The target was an N-acetyltransferase domain-containing protein from Eubacteriales, possibly a single domain of it: MICSQATPEDLDQISFHCGHAGINDYFREKFLWDEDAVPYCFWADSDKTQLVGIAALSCSGIVIHSGSHFNLTPAIEIKIFALDETYQHQVFPNSGEDQGHWSDYCLYYLIQLIYTIVETQCGANHIVLYSVPEAVTFYQRHGFGSFVELMEMPSNRFIEGCIPMYLNL

The starting binder was a 72-residue minibinder: GVIPFIAIVDLRGGAKGVKEFIENVQVYIQRLKEAIKEADEEERKEYEKSLADAEEFLAELEAEYAYLVANQ

Computed backbone of the complex, before any changes:
Amino acid sequence: MICSQATPEDLDQISFHCGHAGINDYFREKFLWDEDAVPYCFWADSDKTQLVGIAALSCSGIVIHSGSHFNLTPAIEIKIFALDETYQHQVFPNSGEDQGHWSDYCLYYLIQLIYTIVETQCGANHIVLYSVPEAVTFYQRHGFGSFVELMEMPSNRFIEGCIPMYLNL
Amino acid sequence: GVIPFIAIVDLRGGAKGVKEFIENVQVYIQRLKEAIKEADEEERKEYEKSLADAEEFLAELEAEYAYLVANQ
């Protein structure tokens, strides 16, 4: 499995459907041209013929107030993280006793990419994202925490009712 | 105690990002106002300080939003 920055050449003959219309529309209409994010693809094969999933990373921040001043902490936002429907809920081949899904491996590689970015290119100490409620336990398995008691009104740009989550790097 | 505020800010979102952030601060302000009604003296003093800070910050965000909209 490979994680690489998306290019028009790689996606020329590729389709993507994750079961959510807003995200499918984003892939078709904006993913390669989003000026506010950097697009990434997860490929099952080194020839880049089998698209497993997509992600988009953007510049974000966490603003906190706890009795004195509003403070900003810079963060990398996972604007989009979605698997093609054919890879959803599927155990990764040869995972052995781990029984990890394709989604677990994709997120692991994305987090490792983010570690590289923040260690070598741009200083940020957190990852943030908006999770659908049913995916909260998935992100928690990877070390993310939730803001649910502290922040009531986030919707990501594609899905209503999301839960804001963070990971300390 | 203290009622904390936490929000994710879209630094690339421009006017839309600032508008979303304004909405989060407005919710926080409402939570503080409701908490003040039931607070004891010590809690009320802390919540009123936080409310004043939040209202000042909201005014700054509204000014930023107006600037961004005017310069689209």
């Amino acid at each position: 499995m490979i994680c690489s920055q998306a290019t028009p050449e790689d996606l020329d003959q590729i389709s993507f459907h994750c079961g959510h219309a807003g995200i499918n529309d984003y892939f078709r209409e904006k993913f390669l041209w989003d000026e506010d994010a950097v697009p990434y693809c997860f490929w099952a094969d080194s020839d880049k013929t089998q698209l497993v999933g997509i992600a988009a990373l953007s510049c974000s921040g966490i603003v906190i107030h706890s009795g004195s001043h509003f403070n900003l902490t810079p963060a990398i936002e996972i604007k989009i993280f979605a698997l093609d429907e054919t890879y959803q809920h599927q155990v990764f081949p040869n995972s052995g006793e781990d029984q990890g899904h394709w989604s677990d491996y994709c997120l692991y590689y994305l987090i490792q990419l983010i570690y590289t970015i923040v260690e070598t290119q741009c200083g940020a100490n957190h990852i943030v994202l908006y999770s659908v409620p049913e995916a909260v336990t998935f992100y928690q398995r990877h070390g993310f925490g939730s803001f649910v008691e502290l922040m009531e009104m986030p919707s990501n740009r594609f899905i209503e009712g999301c839960i804001p989550m963070y990971l300390n790097l | 105690g203290v009622i904390p505020f936490i929000a994710i800010v879209d630094l690339r979102g421009g006017a839309k990002g600032v508008k979303e952030f304004i909405e989060n601060v407005q919710v926080y302000i409402q939570r503080l106002k409701e908490a003040i009604k039931e607070a004891d003296e010590e809690e009320r003093k802390e919540y009123e300080k936080s409310l004043a800070d939040a209202e000042e910050f909201l005014a700054e965000l509204e000014a930023e939003y107006a600037y961004l909209v005017a310069n689209q």

The site centred on a target strand running through C59, G61, V63 and H65, with which binder residues 5 to 11 paired by backbone hydrogen bonds. Binder I6 and I8 faced a largely hydrophobic surface that included target I62, V128, Y130 and F147. Two binder helices flanked the strand, the first reaching target E152 and M153, the second target H65 and F70.

All structures and binding outcomes here were computed, and none was measured. Each round applied its swaps, always in the binder, to the best design so far.

## Round 1: I8M and D10Y

I8M with D10Y weakened predicted binding. Binder I8 had rested against target V128, Y130, F147 and P164, while D10 had formed a salt bridge with target R157. Methionine is more flexible than isoleucine and tyrosine lacks aspartate's charge, but the variant could not be placed reliably on the target, so neither explanation could be checked.

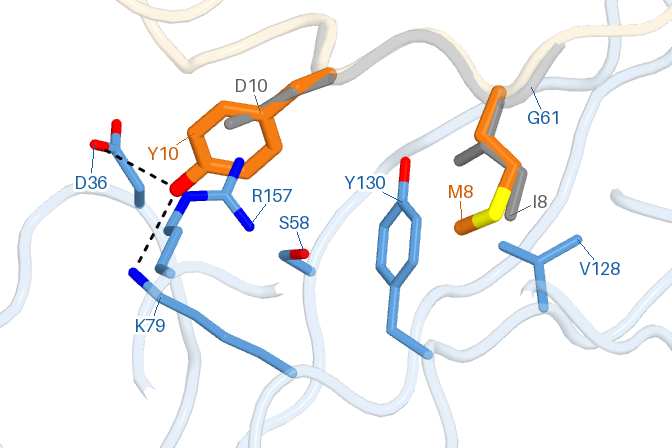
I8M and D10Y near target V128, Y130 and R157, with old side chains gray, new ones orange and target residues blue. These views use one predicted model apiece and draw its polar contacts as dashes; a bond that most other predictions lack is treated as absent in the text.

## Round 2: P4K and R31M

What P4K and R31M did to predicted binding was reduce it. Binder P4 had touched target L150, and R31 had made a salt bridge with target E152 and a hydrogen bond to the backbone of target E149. Methionine can supply neither bond, and lysine brought charge to a nonpolar contact. Either might have mattered, but the bound arrangement was uncertain.

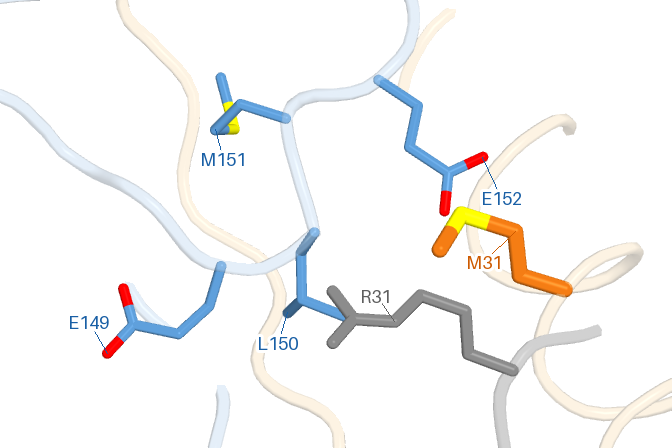
R31M beside target E149, L150, M151 and E152.

## Round 3: I8V and L11N

Grafting I8V and L11N onto the binder loosened its predicted grip. Binder L11 had lain against target C59 and S60, its backbone bonded to C59. Valine shortened the side chain at position 8 and asparagine made position 11 polar, so both plausibly gave up hydrophobic contact. No dependable model of the complex emerged.

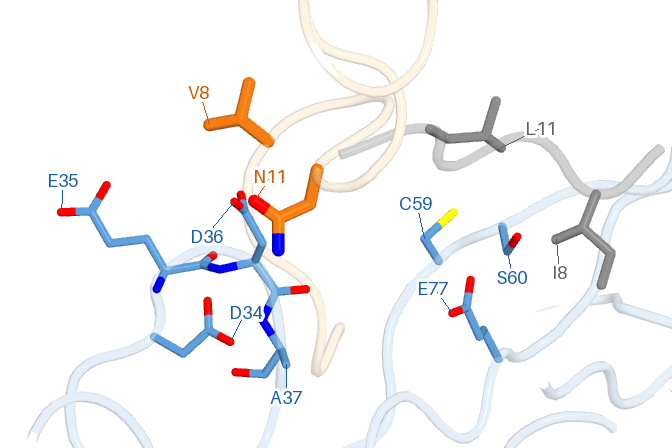
I8V and L11N, laid onto the earlier design's pose, with target D36, C59 and S60.

## Round 4: N24Q and V27A

For N24Q with V27A, the predicted consequence for complex formation was a gain. Binder N24, in the first helix, had only grazed target M151 and M153, whereas the longer glutamine hydrogen-bonded to the backbone of target E152. The smaller A27 kept valine's contact with E152 but gave up M153.

The new bond may have outweighed that loss and a few others along the binder strand, though the swaps were not tested separately. Both were carried forward.

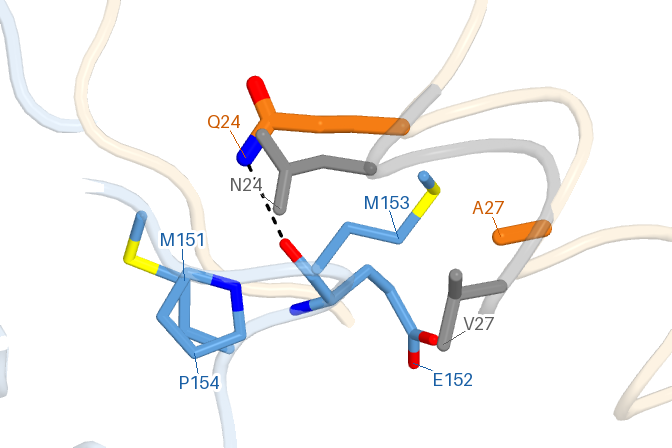
N24Q and V27A beside target M151, E152 and M153.

## Round 5: F5W and F21M

Introducing F5W and F21M decreased predicted affinity. Binder F5 had nestled against target V63, F70 and E152, and binder F21 had also met V63. Tryptophan may have been too bulky, or methionine a poor substitute for the ring, but without a trustworthy pose the cause remained open.

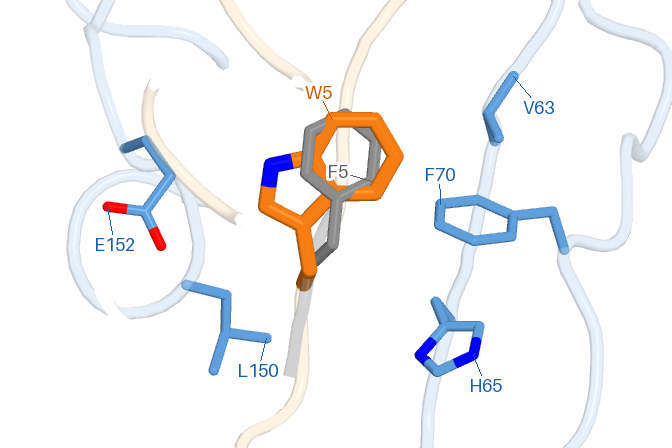
F5W among target V63, H65, F70 and E152.

## Round 6: D10N and F21L

The predicted effect of D10N with F21L was favorable. Binder L21 preserved the contact with target V63, and binder F57 now reached V63 too. N10 gave up the salt bridge to target R157 and only brushed its surroundings, including target D36 and S58. Binder R12 also lost its salt bridge to D36, and I8 its contact with target F147.

These contacts did not readily explain the gain, although removing a negative charge near target D36 may have helped. Both swaps were kept.

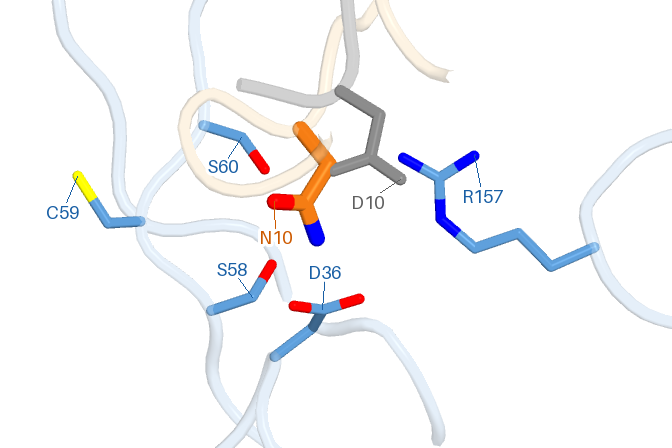
D10N near target D36, S58, S60 and R157.

## Round 7: P4F and I8F

P4F with I8F weakened predicted binding. Binder I8 had by now been touching target V128 and Y130, and phenylalanine extended that reach to I62, F147 and P164. At position 4, however, phenylalanine lost proline's contact with target L150 and merely skimmed H65 and S66. The loop change may have cancelled a benefit at position 8, but the pair could not establish that.

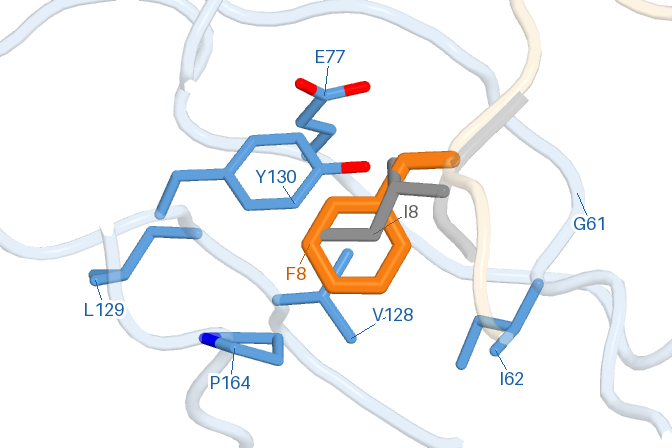
I8F among target I62, V128, Y130 and P164.

## Round 8: F5V and Q24K

What F5V and Q24K did to predicted binding was reduce it sharply, leaving no credible bound structure. Binder F5 had covered target V63 and F70, a span that valine would probably struggle to fill. Q24 had been making only glancing contact with target M151 and M153, and lysine added a charge there. Loss of the ring was a plausible cause, though not an isolated one.

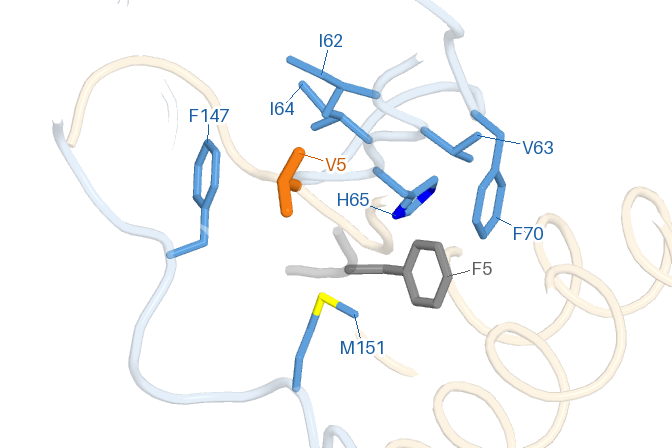
F5V, laid onto the earlier design's pose, near target V63, H65 and F70.

## Round 9: P4I and K49E

Grafting on P4I and K49E loosened the predicted grip. Binder I4 left target L150 and found only faint contacts elsewhere. K49, in the second helix, had lightly touched target G67 and S68, whereas glutamate made no lasting contact. Binder K16 also ended up near target K30, a pairing of like charges that may have added to the cost.

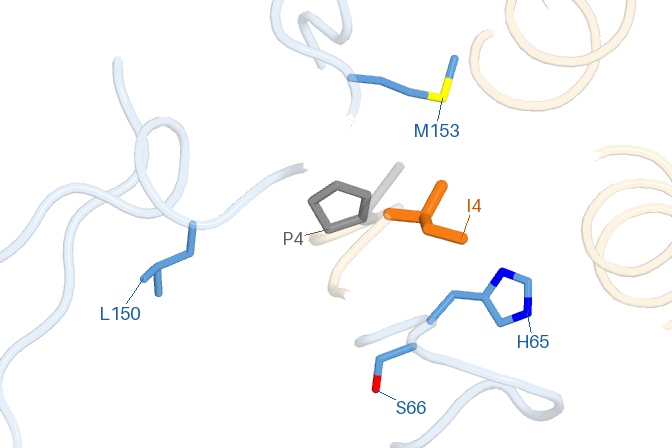
P4I near target H65, S66, L150 and M153.

## Round 10: I8D and D53N

For I8D with D53N, the predicted consequence was a large loss, and the complex could not be modelled with confidence. Aspartate put a charge where binder I8 had met target V128 and Y130, and burying a charge on such a surface is usually costly. Binder D53 had hydrogen-bonded to target H65 and leaned on F70, so neutralizing it may also have contributed.

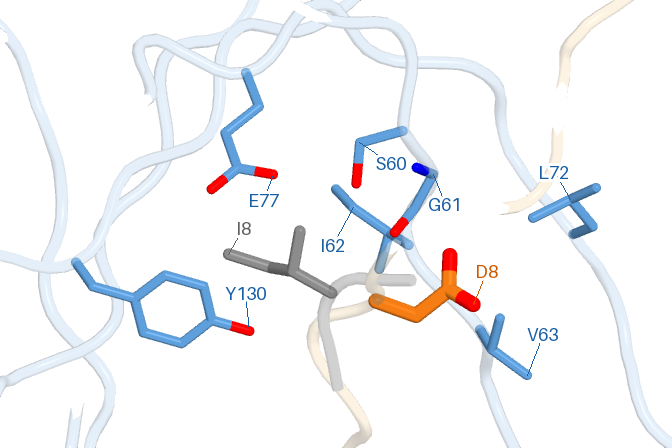
I8D near target I62, E77 and Y130.

## Round 11: I6V and R31M

Introducing I6V and R31M left predicted affinity about the same. Binder I6 had touched target I64, F147 and M151, and the shorter valine retained only F147. Neither R31 nor its methionine replacement held a persistent target contact, which suggested that the arginine's earlier salt bridge was dispensable in this background. The swaps were not kept.

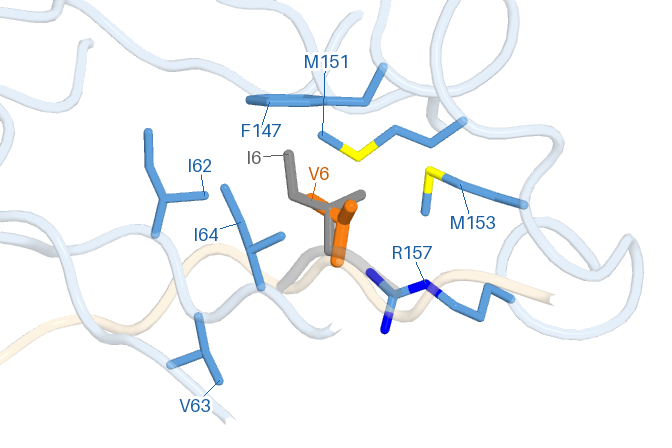
I6V near target I64, F147 and M151.

## Round 12: I6F and I8W

The predicted effect of I6F with I8W was strongly unfavorable. Binder F6 retained target I64 and F147 but lost M151. W8 reached beyond target V128 and Y130 to I62, L129, P164 and M165. Wider contact therefore did not mean a better fit. Two enlarged side chains on the same face of the strand may have overfilled the space.

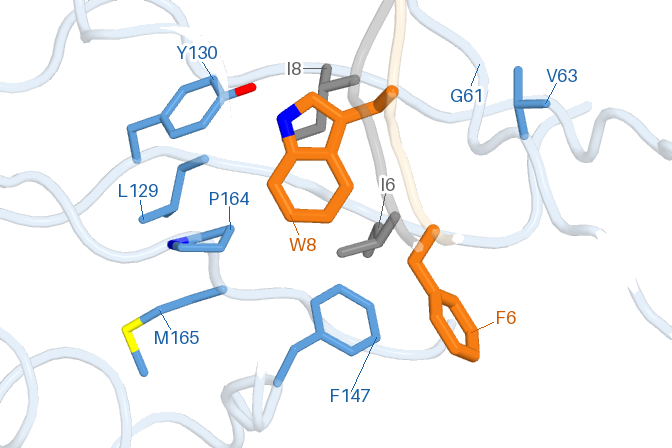
I8W and I6F near target Y130, F147, P164 and M165.

## Round 13: A7V and N10L

A7V with N10L weakened predicted binding. Binder V7 kept the backbone hydrogen bond to target V63 and added contact with M151, while binder L11 gained target G61 and L72. L10 pressed against target D36, which asparagine had only brushed. A nonpolar side chain beside that carboxylate may have cost more than the added packing returned, though crowding at position 7 was also possible.

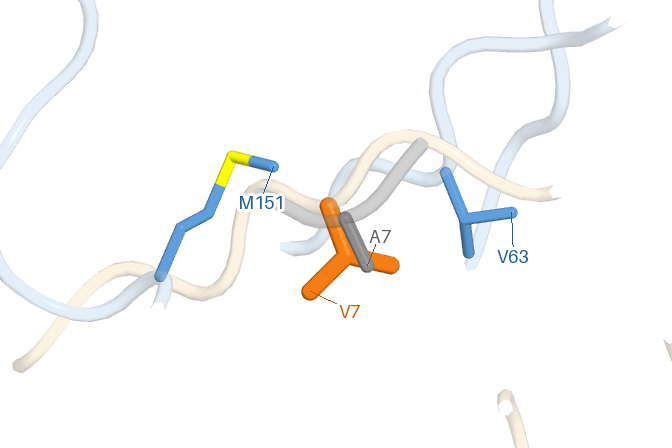
A7V beside target V63 and M151.

## Round 14: P4I and I6V

What P4I and I6V did to predicted binding was essentially nothing. Binder I4 had only a light touch on target L150, where proline had packed. V6 gave up target I64, kept F147 and M151, and gained both packing and a backbone hydrogen bond with L150. Gains and losses may have balanced, and the best design so far stood.

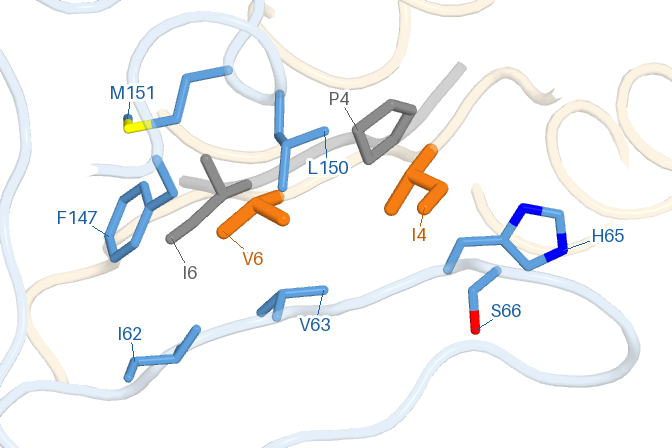
I6V and P4I near target S66, F147, L150 and M151.

## Round 15: I6V and G17A

Grafting on I6V and G17A improved the predicted grip. Binder V6 traded target I64 and M151 for L150 while keeping F147, and binder I8 regained F147. Position 17, in the first helix, had no stable target contact before or after.

Alanine favors a helix more than glycine does, so it may have steadied the binder. That reading fitted the two neutral pairings of I6V, although G17A was never tried alone. Both swaps were carried forward.

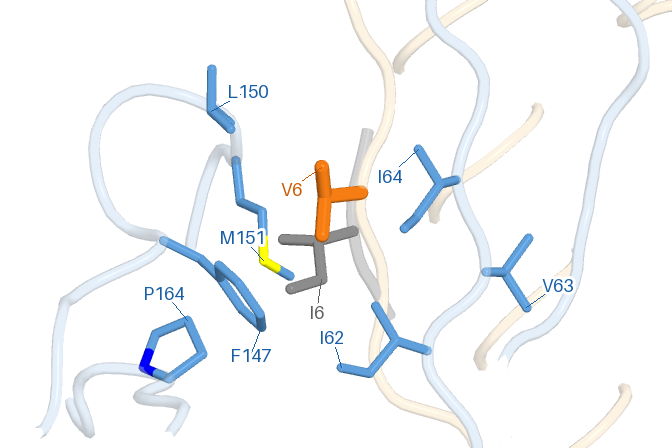
I6V near target I64, F147, L150 and M151.

## Round 16: I8L and R31Y

For I8L with R31Y, the predicted consequence was a loss. Binder L8 added target I62 and P164 to isoleucine's contacts, while Y31 lost arginine's slight touch on target E152. Elsewhere, binder V2 left target S66, and the hydrogen bonds from binder Y28 to target H65 and from binder K49 to the backbone of target G67 disappeared. These losses along one edge may have outweighed the extra packing.

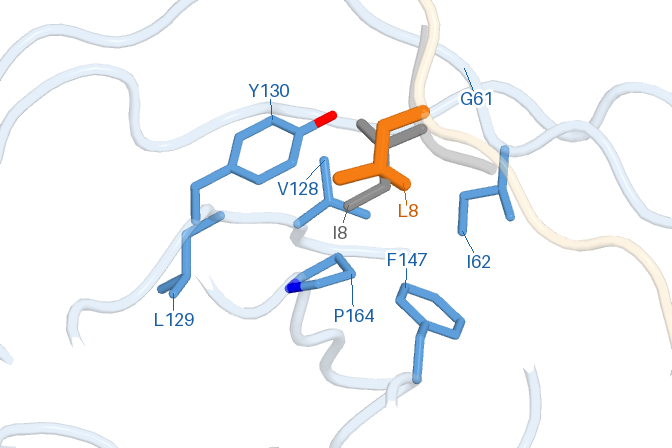
I8L among target I62, V128, Y130, F147 and P164.

## Round 17: I8F and E64Y

Introducing I8F and E64Y increased predicted affinity. Binder F8 kept target V128, Y130 and F147 and added I62, M151, P164 and M165, while binder N10 gained a hydrogen bond to target E77. Position 64, in the second helix, made no sustained target contact with either side chain.

The ring appeared to suit this hydrophobic pocket, but an indirect contribution from Y64 could not be excluded. Unlike in round 7, it was accompanied by binder P4 and the smaller V6, a reminder that a swap is judged in context. Both swaps were kept.

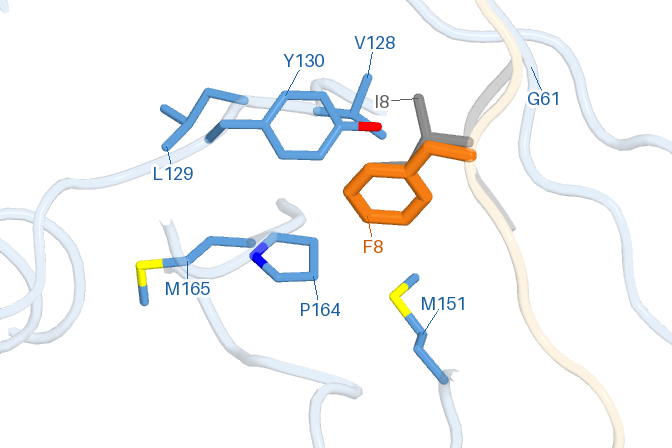
I8F among target V128, Y130, M151, P164 and M165.

## Round 18: V2P and P4I

The predicted effect of V2P with P4I was neutral. Binder P2 lost valine's contact with target S66, but I4 took it up, leaving target L150. Binder V6 also lost target M151, and binder D53 lost target F70. The loop seemed able to rearrange at little net cost, and the swaps were not kept.

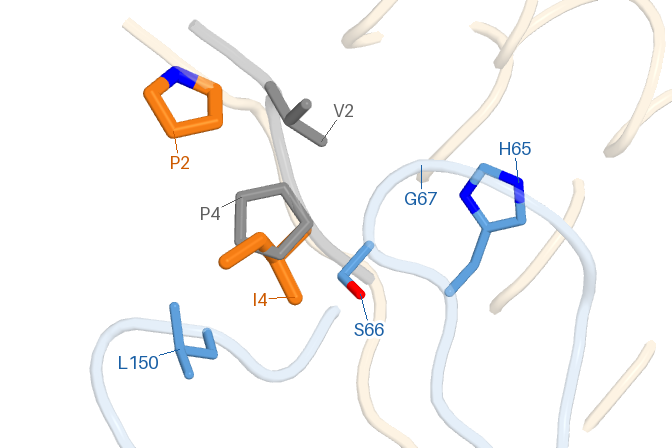
P4I and V2P near target H65, S66 and L150.

## The final design

The best design overall came from round 17 and carried I6V, I8F, D10N, G17A, F21L, N24Q, V27A and E64Y. It was predicted to bind far better than the start, with a confidently modelled interface.

Its sequence was: GVIPFVAFVNLRGGAKAVKELIEQVQAYIQRLKEAIKEADEEERKEYEKSLADAEEFLAELEAYYAYLVANQ

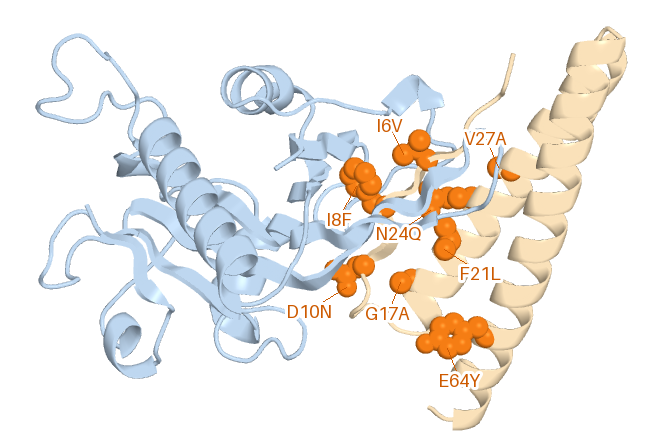
The final complex, with the target pale blue, the binder pale orange and side chains that differ from the start as orange spheres.

## What the target wanted

The predictions favored a binder strand paired through the backbones of positions 5, 7, 9 and 11 with target H65, V63, G61 and C59. Along it, they favored phenylalanine at 5 over target V63 and F70, a compact hydrophobic residue at 6 against target F147 and L150, and phenylalanine beside it at 8, in the pocket lined by target I62, V128, Y130 and P164. Alanine remained at 7 and leucine at 11, while a neutral amide at 10 hydrogen-bonded to target S58 and E77.

Around the strand, the favored design used binder Y28 and D53 to hydrogen-bond with target H65, and A54 and F57 to cover target F70. Binder R12 and R31 formed salt bridges with target D36 and E152, although these came and went between models. Glutamine at 24 and alanine at 27 met target M153 and E152, and alanine at 17 may have supported the helix.

The predictions argued most strongly against designs with a charge at 8, large rings at both 6 and 8, or a small side chain at 5. They also disfavored a design with leucine at 10, and no variant that replaced P4 improved. Because every swap came with a partner, these preferences were inferences about combinations.